The surface this nanobody covered was mostly a stretch of beta strand, with parts of the neighboring strands and loops, on a spore coat protein U domain-containing protein from Alphaproteobacteria. The sequence used may be just one domain of that protein.

The target: MQLSKVAALALIASCPSLLSVSRAAAVSECSISGTLADWGENSTADIDLTSGGSCQLPIKIRGTVSGSDISQKPSHGKLKRLNLSTFEYKAKAKYKGSDTFAIKATGQGPTASGTSVITVHATIK

The starting nanobody: QVQLQESGGGLVQTGGSLRLSCKASGRTFSTYDMAWSRQAPGKQREFVASIDTSGSITYYSGSVKGRFTVSRDNAKETVYLQMNDLKPEDSAVYYCAALSGSDTTYDEEDIDYWGRGTQVTVSS

Co-folded model of the target and the binder:
């Protein structure tokens, strides 16, 4: 059978499992490229996302985060703390360009303890 | 069981570029986070770069960020390290690694599989 009946099979099978992949694909519009750092070291991360998109930003420092806060607010989006170790950046709808913000975290790990500032540079397309 | 084989090392001048490849054989490459480490003579092995299963999340040591890019092709079961603006300090044996566990913080104790290594030598 040619057709579209095969295509219809695929369309009808626009099923939840494909939606799971699609939801991951929508999140995959956020790419993160960071520097691995230890407590007491400042670092940077670069993120790429689309206008109006969201990006979850985990604090990737070995050990335990004991405190976190926003140290520099973004100019073209919203940044909020989801929990001590995870923040969410949402880019303003229809904005394309750059944004910068920073997170200050305090914690303890096996090799170091202290405060680290993570500066994030966003490219919004 | 996963076997990892690096290739693409060699001799290059300062400021030059190389691209390393790490071919995985065995099973389930797409379920592993992958990393590159390196070891220079007389020094401890150090983290270079890592990439998550999707390829969307990458991390770099501060000494290579901006110069090196890690990427992966899950269909080819291969991870890559593009090394640009090479410096003599980058000379080392480079190792590919597969990481276990749900925590993406890089720890060498969490490495399930190591490759055999490929030599990179950057001349002055």

Residues are numbered sequentially along each chain, with no antibody numbering scheme. Nothing was measured at the bench: every structure and every outcome came from computation.

At the start, the binder's CDR2 region lay along the target strand. Binder Ser56, Thr58 and Tyr60 made backbone-to-backbone hydrogen bonds spanning target Ile32, Gly34 and Leu36, much as strands pair in a sheet. Binder Ile57 rested on target Ile32, and binder Tyr59 on target Gly34 and Lys60. From the framework, Phe47 leaned on target Leu36 and Lys65 formed a salt bridge with target Asp46. In CDR3, Asp107 formed another with target Arg62.

In each round, a script edited the best binder so far, the parent sequence, and the result was compared with that parent.

Round one, p.Ser56Tyr/p.Tyr59His/p.Asp107Gly, gave a far poorer predicted binder, with no reliable pose. Histidine offered a smaller ring than Tyr59 to cover target Gly34 and Lys60, glycine removed the charge paired with target Arg62, and tyrosine added bulk where Ser56 bonded to target Ile32. Any of these could have contributed.

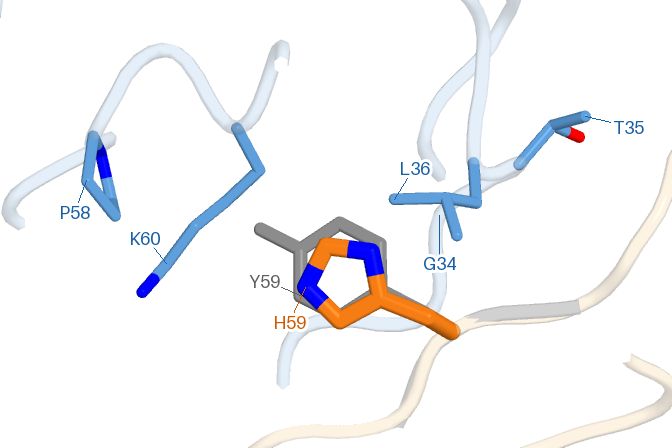
The p.Tyr59His edit is overlaid on the parent's pose near target Gly34, Thr35 and Lys60, with the old side chain gray, the new one orange and target residues blue. In every panel, a dashed line is a polar contact in that particular model; the text goes by what most predictions agree on, which may be fewer bonds.

Round two tried p.Tyr59Arg/p.Thr105Val/p.Tyr106Trp, and this was a much poorer predicted binder that could not be placed with confidence. Arginine replaced a flat ring with a positive charge beside target Lys60, a plausible source of repulsion. Binder Thr105 had only brushed target Lys60, Ile61 and Arg62, and Tyr106 had grazed target Leu36.

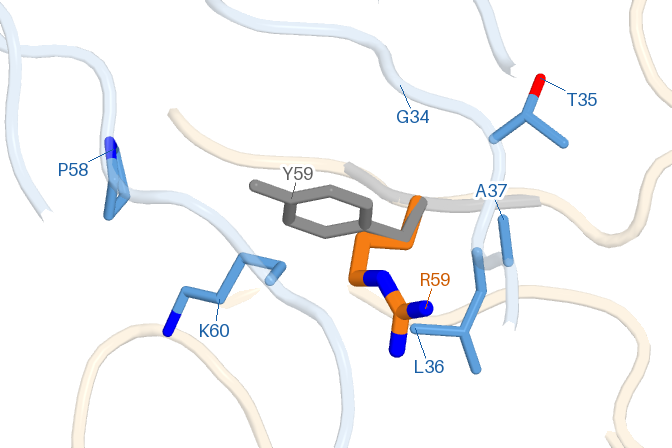
Here p.Tyr59Arg is laid onto the parent's pose beside target Gly34, Leu36 and Lys60.

With p.Tyr59Arg/p.Tyr106Phe, round three also produced a far poorer predicted binder, again without a dependable pose. Thr105 was intact and position 106 lost only a hydroxyl. That cast suspicion on the arginine, although both rounds had changed both tyrosines.

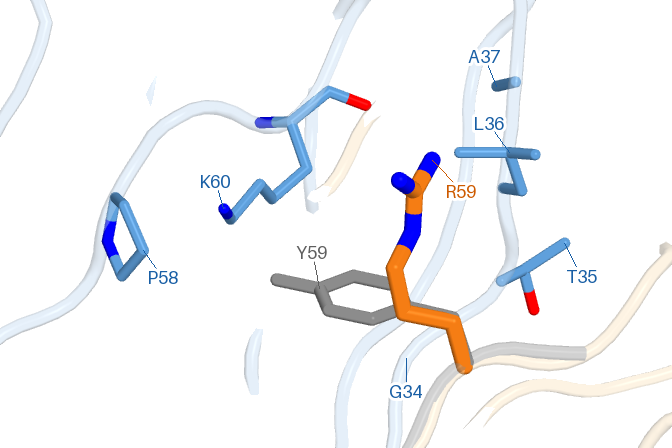
Target Gly34, Thr35, Pro58 and Lys60 surround p.Tyr59Arg, superimposed on the parent's pose.

Round four, p.Ser56Thr/p.Thr58Val, yielded a better predicted binder, which became the parent sequence. Both positions kept their backbone bonds to the target strand. Thr58 had also hydrogen-bonded to target Ser33 and the backbone of Ile32; valine, similar in shape but without the hydroxyl, packed against Ser33 instead. Binder Lys65 gained a hydrogen bond to target Thr35. Threonine and valine are beta-branched and favor extended backbones, so the pair may have steadied the strand pairing, though neither edit was tested alone.

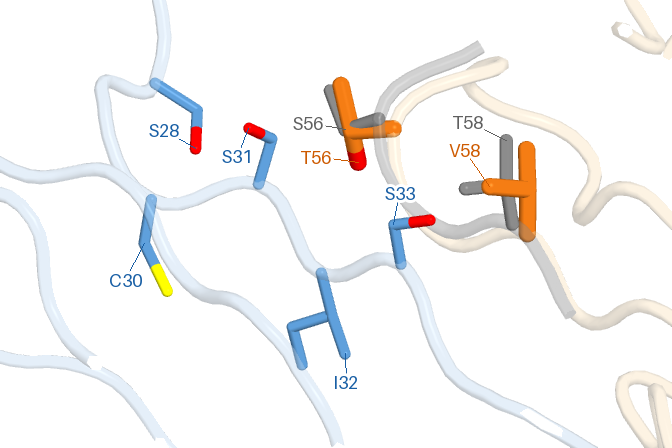
The edits p.Ser56Thr/p.Thr58Val appear alongside target Ser31, Ile32 and Ser33.

In round five, p.Ile57Phe/p.Thr104Ser/p.Asp107Ser made a much poorer predicted binder, and no convincing pose emerged. Phenylalanine put a broad ring where branched Ile57 had fitted against target Ile32. Serine at 107 could not form the salt bridge to target Arg62, while Thr104 had made only glancing contact with target Lys60.

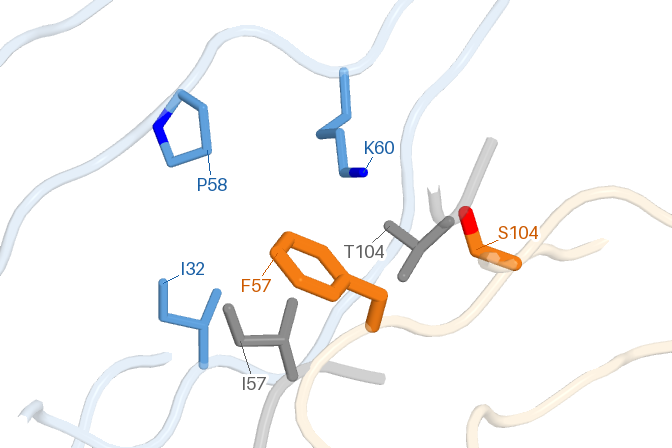
This view shows p.Ile57Phe/p.Thr104Ser with target Ile32, Pro58 and Lys60.

Round six brought p.Leu99Asn/p.Thr105Ser, a poorer predicted binder. Neither leucine nor asparagine at 99 held a steady target contact. Thr105 had skimmed target Leu36, Lys60 and Ile61, and serine skimmed only Lys60. The pose shifted, and binder Lys65 lost its hydrogen bond to target Thr35. Perhaps Leu99, at the base of CDR3, had helped support the loop.

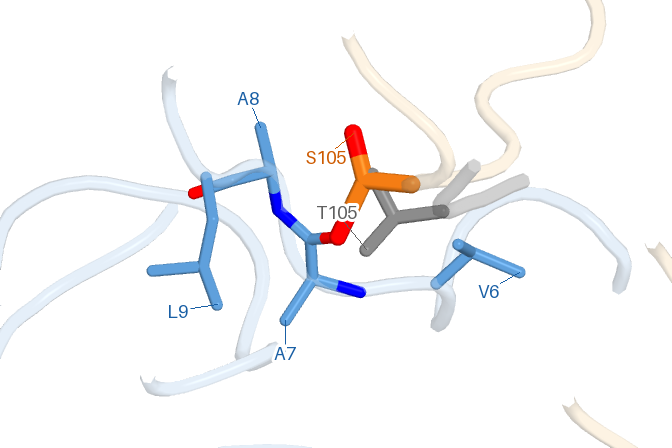
With the parent laid onto the new pose, p.Thr105Ser is drawn with target Val6, Ala7, Ala8 and Leu9.

The edits of round seven, p.Gly101Lys/p.Thr105Ser/p.Glu109Ser, made a far better predicted binder, and all three were carried into the new parent sequence. Positions 101 and 109 had no lasting target contact before or after, Ser105 just brushed target Lys60, and binder Asp107 actually lost its salt bridge to target Arg62. In this parent, binder Thr104 hydrogen-bonded to target Lys60, but the edited residues' own contacts did not explain the gain. A change in the shape or charge of CDR3 was one possibility. Ser105 had now appeared in both a poorer and a better variant, so it could not be credited alone.

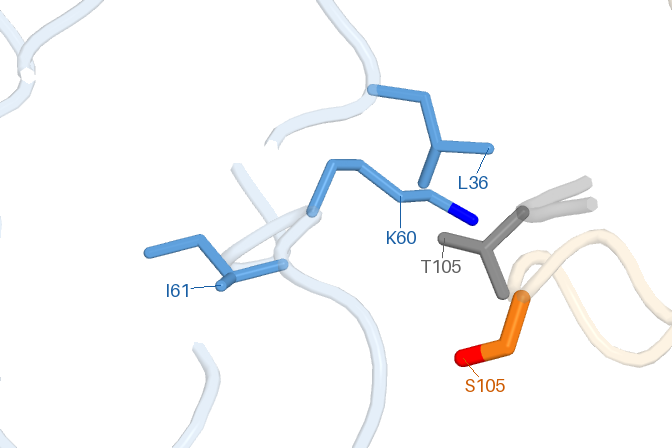
The p.Thr105Ser edit is shown near target Leu36, Lys60 and Ile61.

Round eight, p.Thr53Ser/p.Tyr106Gly, left a far poorer predicted binder with no trustworthy pose. Thr53 had held no steady target contact, and Tyr106 had hardly reached target Leu36, so lost contacts explained little. Swapping a large ring for flexible glycine may have loosened CDR3.

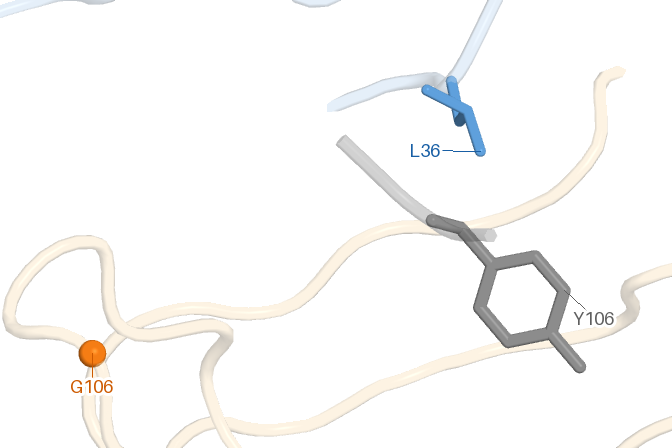
Overlaid on the parent's pose, p.Tyr106Gly is seen with target Leu36.

For round nine the edits were p.Ser54Thr/p.Val58Thr/p.Thr104Gly, and the outcome was a much poorer predicted binder in a shifted pose. Position 54 still had no steady contact. Threonine at 58 kept the strand pairing and again bonded to the backbone of target Ile32, but lacked valine's packing on target Ser33. Thr104 had gripped target Lys60 through both backbone and side chain, whereas glycine only grazed it. Binder Asp107 regained its salt bridge to target Arg62, which evidently did not compensate.

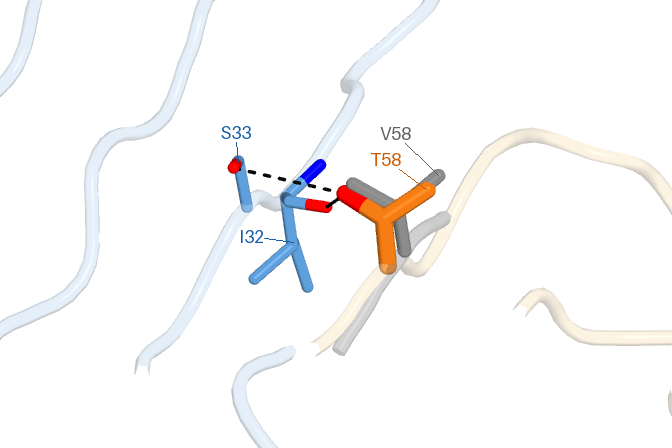
Target Ile32 and Ser33 are drawn beside p.Val58Thr.

Round ten tested p.Ser54Phe/p.Val58Pro/p.Tyr59Glu and returned a far poorer predicted binder whose placement was uncertain. Proline has no backbone NH to donate, so it probably disrupted the pairing Val58 had made with target Ile32 and Gly34. Glutamate might have complemented target Lys60, but it lacked the ring that had covered target Gly34 and Thr35. Ser54 had no regular contact to lose.

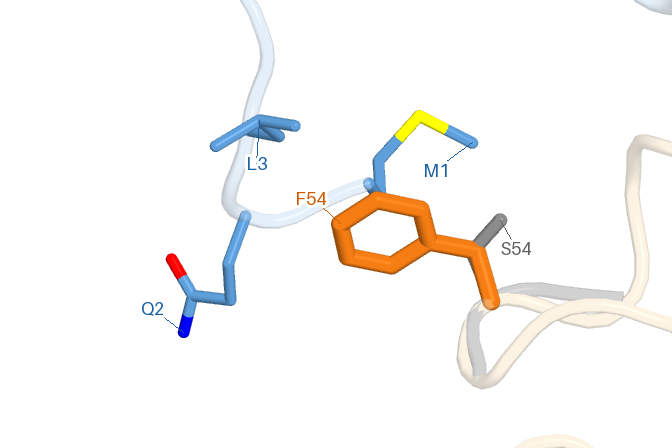
The p.Ser54Phe edit is set onto the parent's pose, with target Met1, Gln2 and Leu3.

In round eleven, p.Tyr59Ser/p.Thr104Ile/p.Tyr106Phe was a much poorer predicted binder, lacking a credible pose. Serine was probably too short to span target Gly34, Thr35 and Lys60 as Tyr59 had, and isoleucine had no hydroxyl to offer Lys60. Position 106, at the fringe of target Leu36, lost its hydroxyl too.

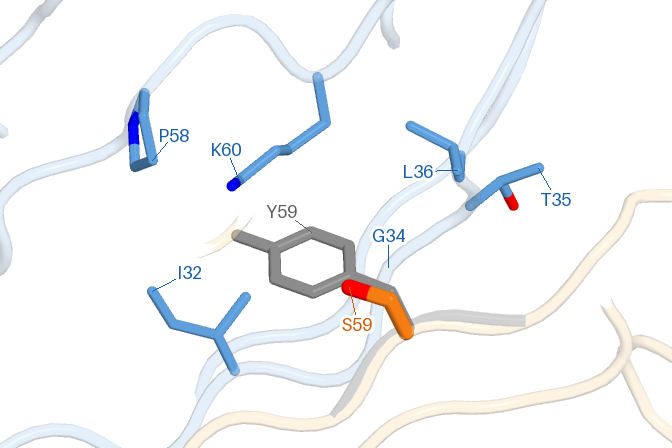
Laid onto the parent's pose, p.Tyr59Ser appears with target Gly34, Thr35 and Lys60.

Round twelve's p.Thr53Trp/p.Val58Gln/p.Tyr59Gln resulted in a far poorer predicted binder, and the pose was unresolved. Two flexible polar side chains replaced the valine on target Ser33 and the ring over target Gly34, likely weakening the middle of the paired strand. Tryptophan added bulk at a position without steady target contact.

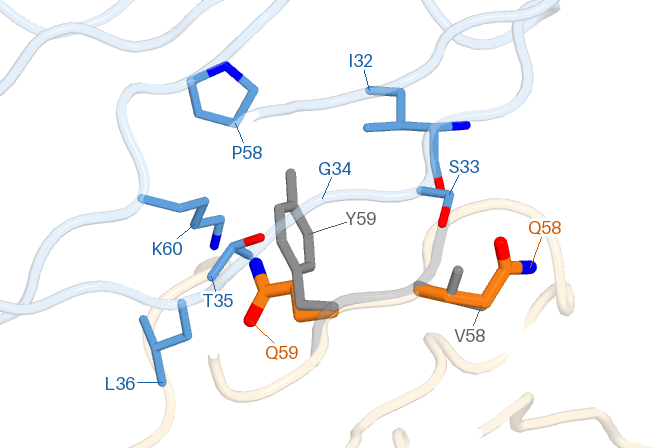
The pair p.Val58Gln/p.Tyr59Gln is superimposed on the parent's pose along target Ile32 to Leu36.

Round thirteen, p.Ser105Thr/p.Tyr106Asp, was a much poorer predicted binder with no secure pose. The old residues had only lightly touched target Lys60 and Leu36, respectively. Threonine at 105 had been compatible with a pose in earlier parents, which pointed tentatively to the loss of Tyr106, perhaps through its role in shaping the loop.

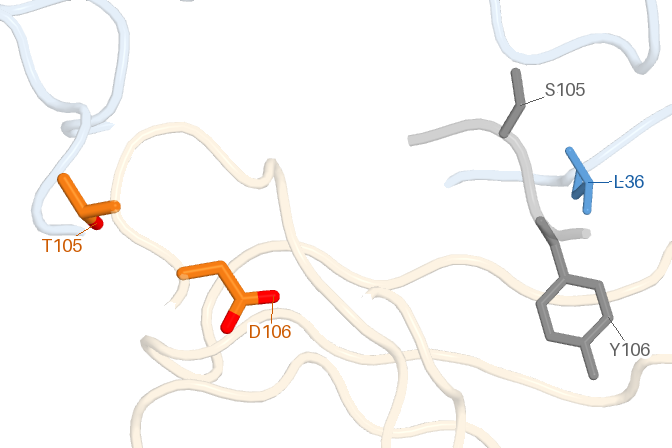
Here p.Ser105Thr/p.Tyr106Asp is overlaid on the parent's pose near target Leu36.

From p.Val58Pro/p.Ser105Tyr/p.Tyr106Arg, round fourteen obtained a far poorer predicted binder that could not be reliably positioned. Proline again removed a backbone donor facing the target strand. In CDR3, a bulky ring replaced the small serine beside target Lys60, and a positive charge replaced the tyrosine near hydrophobic target Leu36.

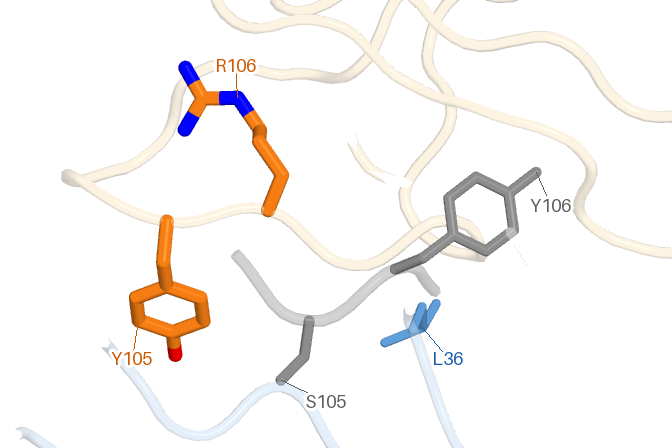
Target Leu36 is shown with p.Ser105Tyr/p.Tyr106Arg, placed on the parent's pose.

Round fifteen used p.Thr56Ile/p.Val58Phe/p.Tyr59Phe, giving a much poorer predicted binder and no well-supported pose. Thr56 had packed on target Ser31 and Val58 on target Ser33, and larger hydrophobic groups may have suited those small polar partners badly. Position 59 kept its ring but lost its hydroxyl, an effect that could not be separated from the others.

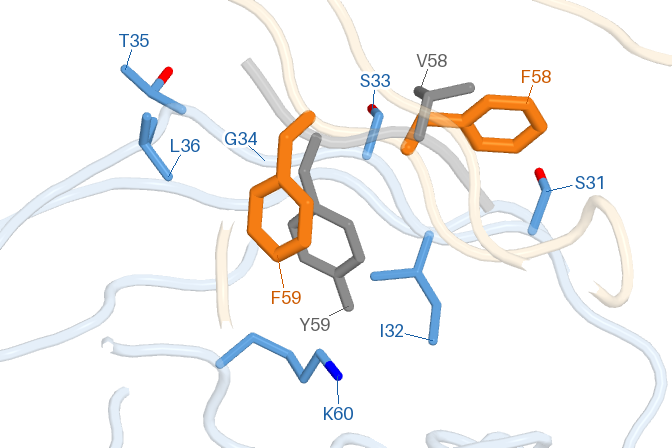
The edits p.Val58Phe/p.Tyr59Phe are drawn with target Ser33, Gly34, Thr35 and Lys60.

In round sixteen, p.Ile57Trp/p.Ser105Tyr proved a far poorer predicted binder. Tryptophan reached beyond target Ile32 to Pro58 and Lys60, tyrosine packed on target Arg62 where serine had brushed Lys60, and binder Asp107 recovered its salt bridge. But the pose shifted, suggesting that the large rings won their contacts by displacing the nanobody from a more favorable fit.

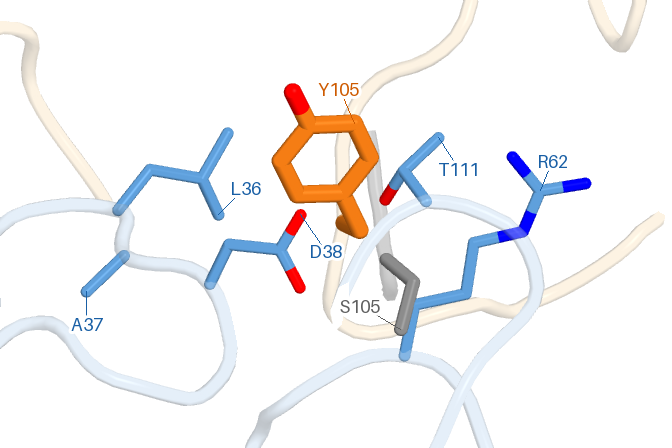
This close-up shows p.Ser105Tyr with target Leu36, Asp38 and Arg62.

The best design overall was the one from round seven, carrying p.Ser56Thr/p.Thr58Val/p.Gly101Lys/p.Thr105Ser/p.Glu109Ser. It was a far better predicted binder than the starting nanobody, with moderate confidence in its modelled interface.

Its sequence: QVQLQESGGGLVQTGGSLRLSCKASGRTFSTYDMAWSRQAPGKQREFVASIDTSGTIVYYSGSVKGRFTVSRDNAKETVYLQMNDLKPEDSAVYYCAALSKSDTSYDESDIDYWGRGTQVTVSS

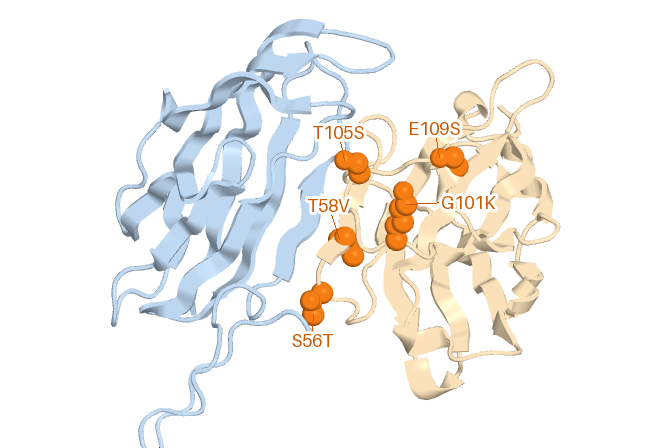
The whole final complex shows the target in pale blue, the binder in pale orange and the side chains that differ from the start as orange spheres.

What the predictions favored, then, was a binder strand paired with target Ile32 to Leu36 through the backbone of positions 56, 58 and 60. Compact, beta-branched side chains suited it: Thr56 on target Ser31, Ile57 on target Ile32 and Val58 on target Ser33. Tyr59 covered target Gly34, Thr35 and Lys60. From the framework, Phe47 supplied a hydrophobic ring for target Leu36, and Lys65 bonded to target Thr44 and supplied a positive charge for target Asp46. In CDR3, the favored combination had Thr104 hydrogen-bonding to target Lys60, a small serine at 105, and Lys101 and Ser109 without steady target contact.

The predictions argued against proline in the paired strand, large rings at 57, 58 or 105, and replacing Tyr59, Thr104 or Tyr106, although every such edit came with others. Nor did they reward added contacts or the salt bridge to target Arg62 when the pose shifted. On this target, they favored preserving the strand pairing and the close fit of the side chains around it.